Client: My target is a colicin D immunity protein domain-containing protein from Mycobacterium: MTEKYKDLISRFINRRISAEEFESAYLVLFKNDNDQVSGTEFNTLEKLFFAIDDYVADPKLRKAVHGLDGEQLRASARDTYQMLYPA

My starting design is a 93-residue minibinder: SDEEAAAFVAEREAKLEELFKTTPVEDLSKEMVEKVVDDIEAESKAKGPLSEYTKALLAKLRERGLNFPWMKKMRLYLARKEAGEATDSDRPD

The two are predicted to dock like this:
């Protein structure tokens, strides 16, 4: 069910795409995902969705809105990956 | 005057910053966000252009005001679908 997210999340964790590219792609993938069901996997994907919503590149704006920087977002993406795709 | 324009910009920035400080995202509604944005844009027509920083604050407010309510609808939809009370056509846009 979550396999469709694996490549995208991996590419962001490994710095193959920017935070901005990750944000755009994740929102499209999540909003168009007709295979979603309630459960732990959905809750995990939702947590990353809102981490992305909290990401702000500009430091002044980030402080004002209590946002995340790129490394905090990548840490959240790493946590998501580990929960969804355990070794 | 230039002083009045600068005061307007500073006042709107402070108001938006205070809103972000005091209002949890889960308390934002689409209607509340739309009203705040519309009021500030209307004031700008009368009193002068918004700073780029103020525009960015508004854009972030709009984003949160769209995404959080959409997710609440999404969770409701998934719960109803699990109960056999909704179909794929009921999915939030």

What does the site look like?

Consultant: The binder's third helix covers target F30, F42, F49 and F50, bordered by acidic E46, D53 and D54, and reaches target L61 and V65. All structures and binding outcomes here are computed, not measured.

Client: The first round is K21R/R75F. Binder K21 grazes target H66, while R75 rests on target F42, hydrogen-bonds to N43 and forms a salt bridge with E46. What happens?

Consultant: Predicted binding is greatly reduced, with no reliable pose. Phenylalanine cannot replace arginine's polar bonds, a plausible cause, though K21R may contribute. The start remains the working design.

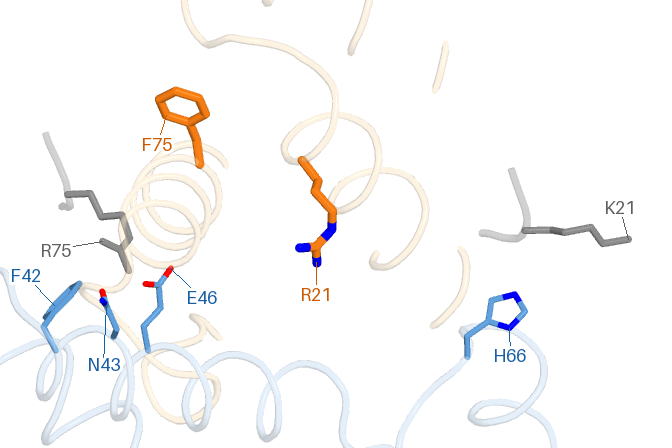
R75F/K21R overlaid on the earlier pose, with old side chains gray, new ones orange, and target F42, N43, E46 and H66 blue. These views use one predicted model apiece and draw its polar contacts as dashes; the text goes by what most predictions agree on, which may be fewer bonds.

Client: And N67K/K81I? Binder N67 hydrogen-bonds to target K31 and D53 and touches F49; binder K81 brushes target N34.

Consultant: This is expected to hurt badly, leaving the pose uncertain. Lysine may be too long for asparagine's niche, but neither mutation is tested alone.

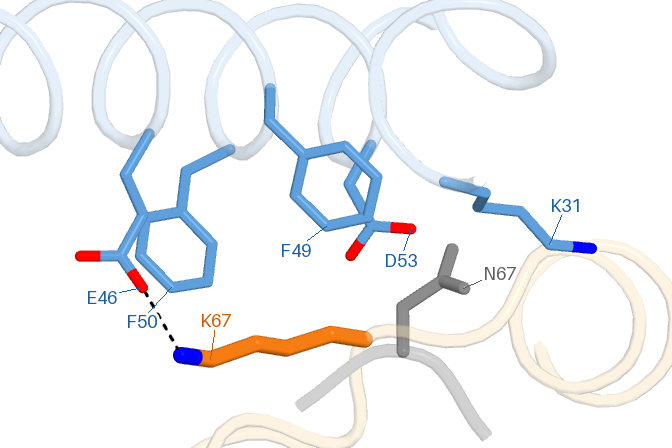
N67K beside target K31, F49 and D53.

Client: What about L57I/L78F? Binder L57 touches target L61, and L78 sits against target Q36, V37 and F42.

Consultant: Predicted binding falls sharply, and no convincing complex emerges. Both positions stay hydrophobic, so altered branching or added bulk may be responsible.

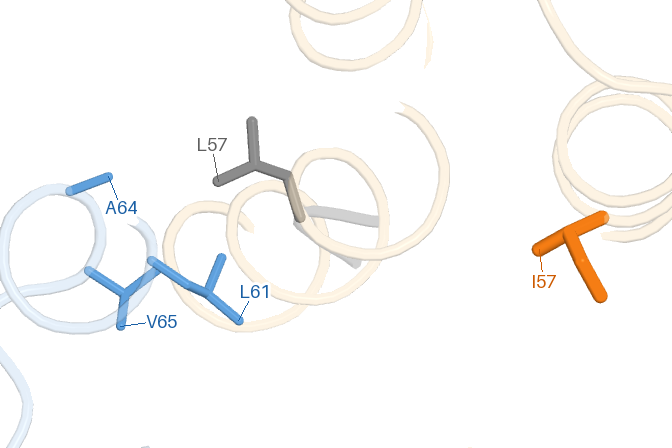
L57I overlaid on the earlier pose, near target L61, A64 and V65.

Client: How does M71L/E82K fare? Binder M71 nestles among target F30, F42, E46, F49 and F50, while E82 skims target S38.

Consultant: It is predicted to diminish binding severely, without a dependable pose. Flexible methionine may fit that aromatic hollow better than branched leucine, although the charge reversal could also matter.

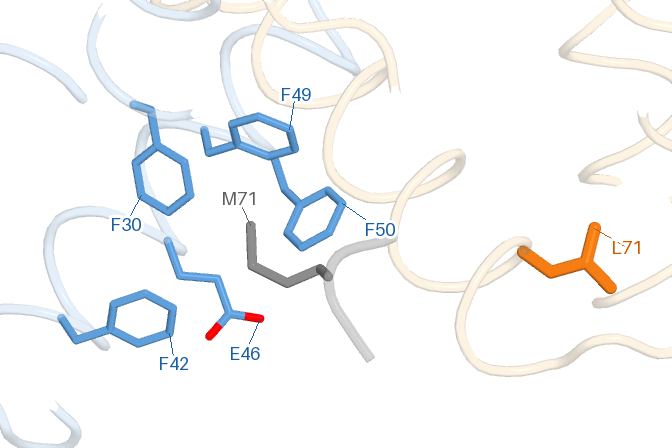
M71L overlaid on the earlier pose, among target F30, F42, F49 and F50.

Client: And K60Y/N67Q? Binder K60 hydrogen-bonds to target D53's backbone and touches V65; binder N67 bonds to target K31 and D53.

Consultant: Predicted binding is much reduced, and the placement is unreliable. Losing lysine's backbone bond or lengthening the amide might disturb the fit around target D53.

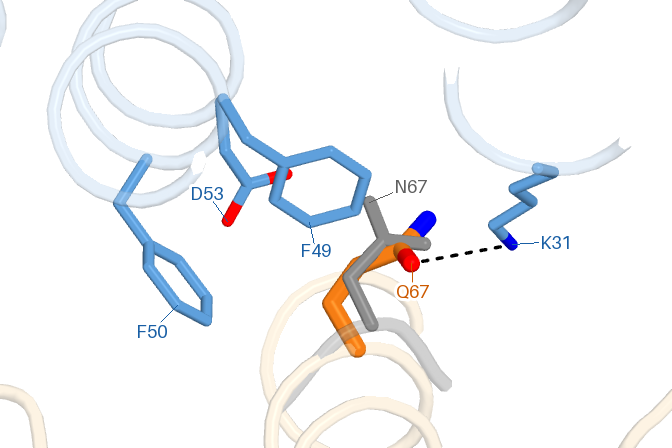
N67Q beside target K31, F49, F50 and D53.

Client: What about Y53F/P69A? Binder Y53 lies against target K60 and L61, and P69 has no lasting target contact.

Consultant: Predicted binding is improved, making this the working design. F53 keeps the same neighbors. Binder E17, K21 and E82 gain contacts with target A64, H66 and S38 respectively, while N67 loses its bond to target K31. Replacing proline may steady the third helix, or the hydroxyl may be unwelcome near target L61.

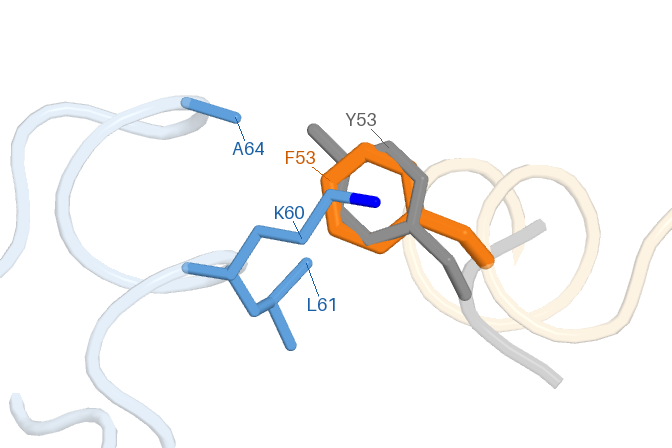
Y53F beside target K60, L61 and A64.

Client: Next is R64Q/M74I. Binder R64 forms a salt bridge with target D54 and a hydrogen bond to V65's backbone; binder M74 touches target Q36 and F42.

Consultant: The pair is expected to hurt greatly, and gives no trustworthy pose. Neutral glutamine cannot keep the salt bridge, and isoleucine may suit the helix poorly.

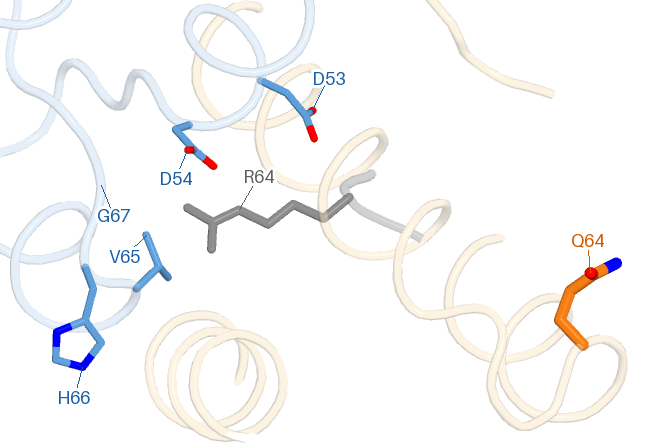
R64Q overlaid on the earlier pose, near target D54 and V65.

Client: And E17V/K60L? Binder E17, in the first helix, touches target A64; binder K60 meets target D53's backbone and V65.

Consultant: Predicted binding drops steeply, with the pose unresolved. Leucine's side chain cannot hydrogen-bond, which again suggests a role for the lysine, though E17V clouds that reading.

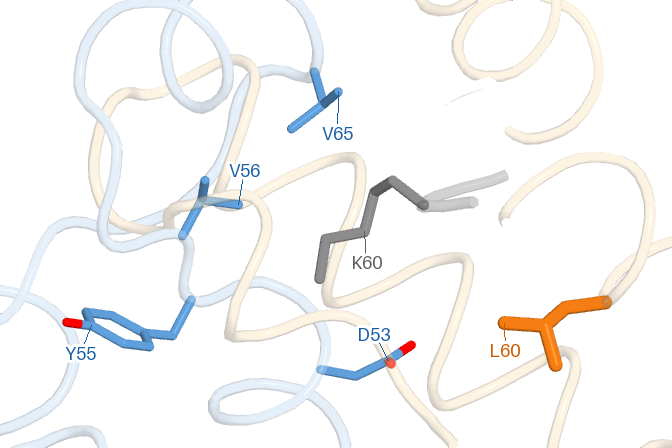
K60L overlaid on the earlier pose, near target D53, V56 and V65.

Client: What about E63K/N67Q? Binder E63 sits near the similarly charged target E23 and D53, while N67 touches target F49 and bonds to D53.

Consultant: This is predicted to diminish binding. Yet binder K63 forms salt bridges with both acids, and Q67 bonds to target K31 instead of D53. Binder R64 also loses its hold on target V65, so the losses may outweigh the new charge pairs.

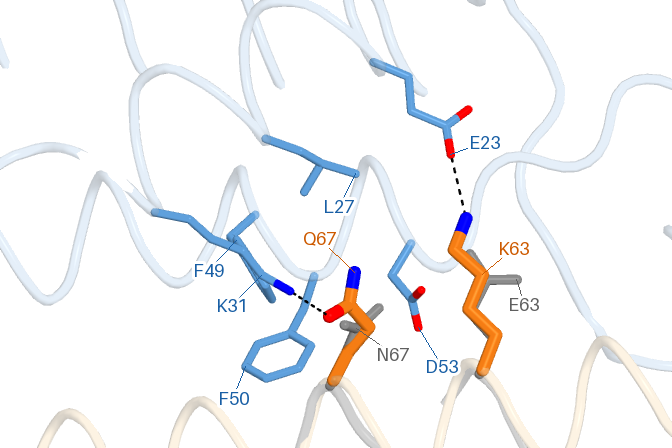
N67Q/E63K beside target E23, K31, F49 and D53.

Client: How about F20V/R75W? Binder F20 leans on target V65 from the first helix, and R75 engages target F42, N43 and E46.

Consultant: Predicted binding is heavily reduced, with no credible pose. Both aromatic replacements of R75 remove the charge facing target E46, a possible common cause, though neither comes alone.

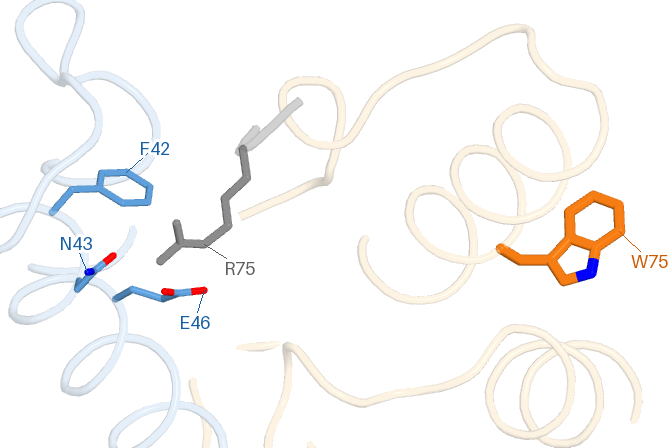
R75W overlaid on the earlier pose, near target F42, N43 and E46.

Client: And L57A/W70Y? Binder L57 contacts target L61, and W70 lies on target F30, K31 and F49.

Consultant: This round is expected to help, and becomes the working design. Y70 keeps those partners, while A57 only grazes target L61. Binder D2 gains a salt bridge with target K60, and K81 a bond to target N34's backbone, though binder E17, F20 and K21 lose contacts. Smaller side chains may let the binder settle differently.

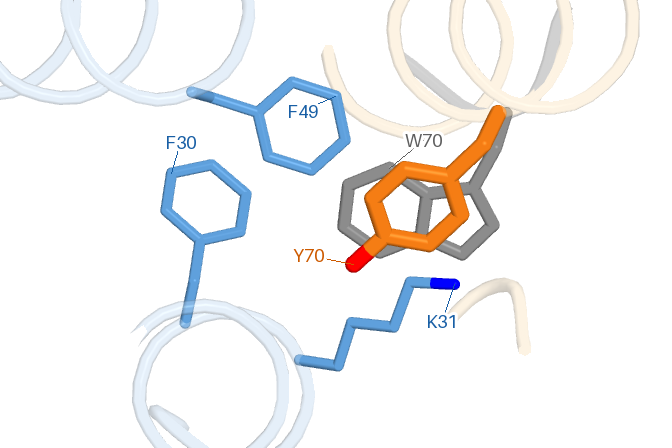
W70Y beside target F30, K31 and F49.

Client: What about A56I/Y70V? Binder A56 touches target L61; Y70 covers target F30, K31 and F49.

Consultant: It is predicted to diminish binding greatly. I56 meets target D58 instead, and V70 retains only target K31. Valine is probably too short to reach the phenylalanines, and isoleucine's bulk may add trouble.

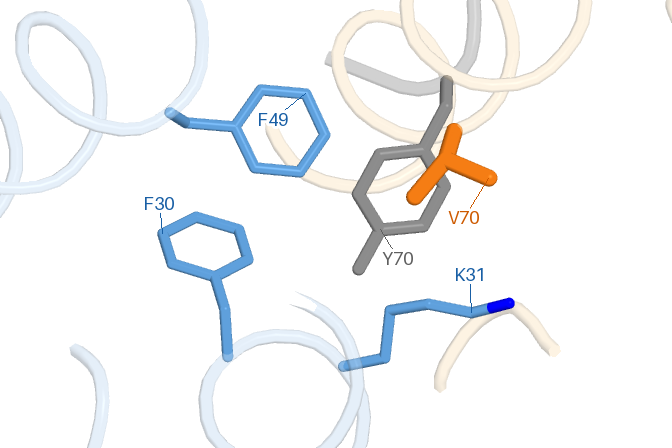
Y70V beside target F30, K31 and F49.

Client: Next is K60A/E63L. Binder K60 bonds to target D53's backbone and touches V56 and V65; binder E63 remains near target E23 and D53.

Consultant: Predicted binding is reduced. A60 makes no consistent contact, L63 merely brushes target D53, and binder D2 loses its salt bridge. Any relief of repulsion apparently fails to repay the lysine's loss.

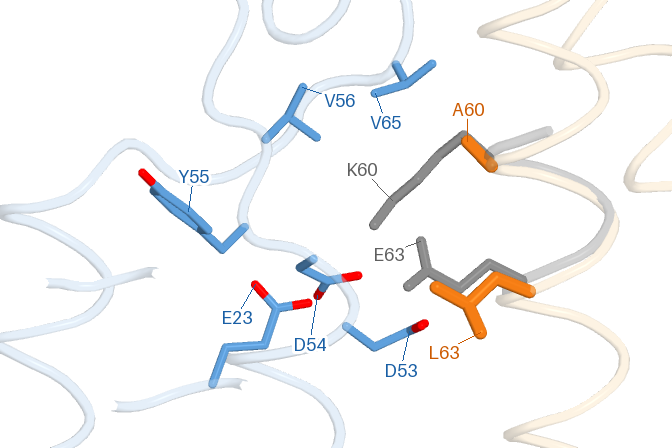
K60A/E63L near target E23, D53, V56 and V65.

Client: And D2Q/R91K? Binder D2 pairs with target K60. Binder R91, in a loop, hydrogen-bonds to target Q36 and the backbones of F30, K31 and D33.

Consultant: That is expected to hurt. Q2 loses the salt bridge, and K91 gains a bond to target N34 but drops F30 and Q36. Arginine's broad tip probably serves this network better, although either mutation could be responsible.

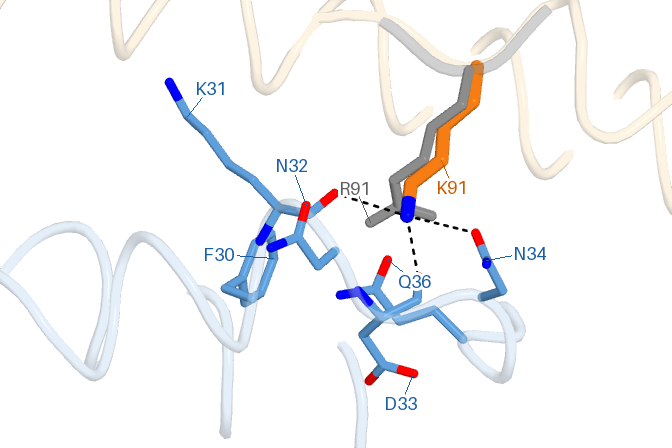
R91K beside target F30, K31, D33, N34 and Q36.

Client: How does N67Y/Y70T fare? Binder N67 touches target F49 and bonds to D53; binder Y70 contacts target F30, K31 and F49.

Consultant: Predicted binding is sharply reduced. Y67 reaches target E23 and L27 but lacks the D53 bond, and T70 keeps only target F49. As with valine, losing the ring at binder position 70 may be costly.

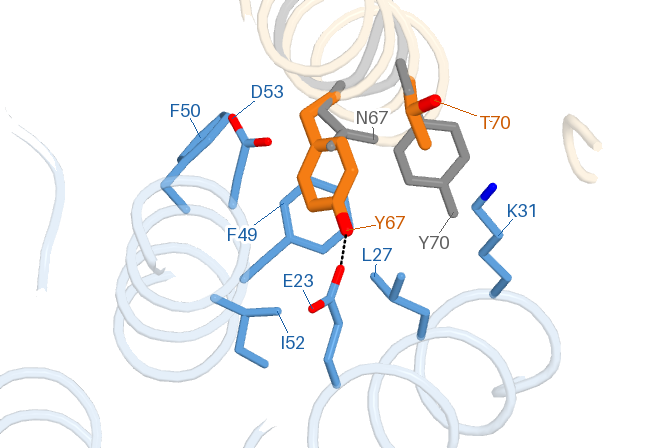
N67Y/Y70T near target E23, L27, F49 and D53.

Client: And S44A/A57L? Binder S44, in the second helix, has no persistent target contact, and A57 skims target L61.

Consultant: This is predicted to boost binding and becomes the working design. A44 still lacks steady contact, while the restored L57 sits against target L61; binder F68 loses contact with target F50. Better packing or alanine's helix preference could explain the gain, so the earlier improvement need not have come from L57A.

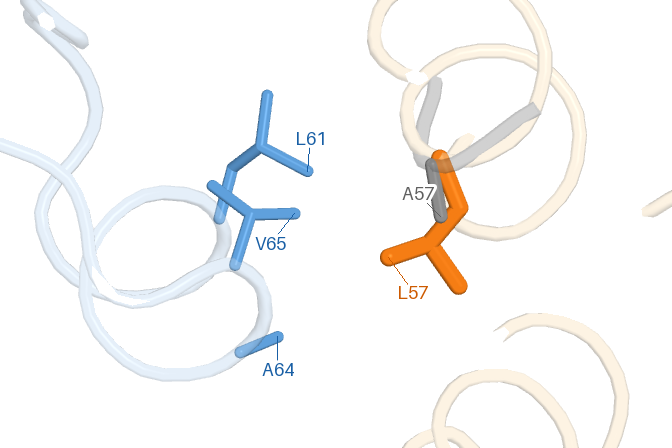
A57L beside target L61, A64 and V65.

Client: Which design comes out best?

Consultant: The one carrying S44A/Y53F/P69A/W70Y, with a confident modelled interface and predicted binding far better than at the start: SDEEAAAFVAEREAKLEELFKTTPVEDLSKEMVEKVVDDIEAEAKAKGPLSEFTKALLAKLRERGLNFAYMKKMRLYLARKEAGEATDSDRPD

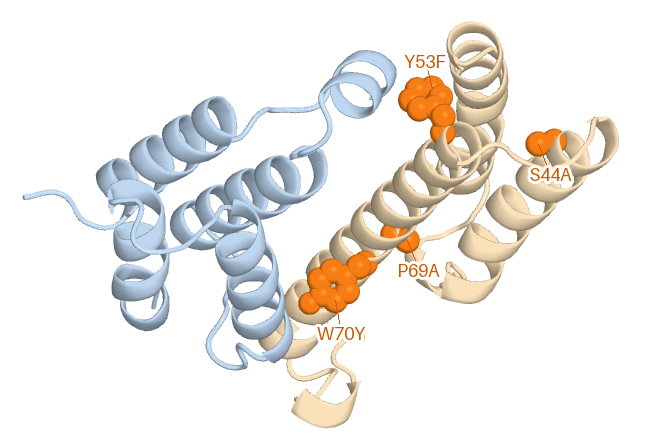
The final complex, with the target pale blue, the binder pale orange and side chains that differ from the start as orange spheres.

Client: So what does this target want?

Consultant: Mutations come in pairs here, so individual preferences are inferences. At the target's aromatic patch, the predictions favor a binder with a ring at 70, flexible methionine at 71 and leucine at 78. Near target L61, they favor nonpolar F53, A56 and L57, with alanine at 44 and 69 possibly supporting the helices.

Around that core, they favor binder K60 and compact N67 bonding to target D53, arginines at 64 and 75 facing target D54 and E46, and R91 reaching the target's backbone. They argue against small side chains at 70, larger ones at 67, and trading those bonding lysine and arginine residues for uncharged ones.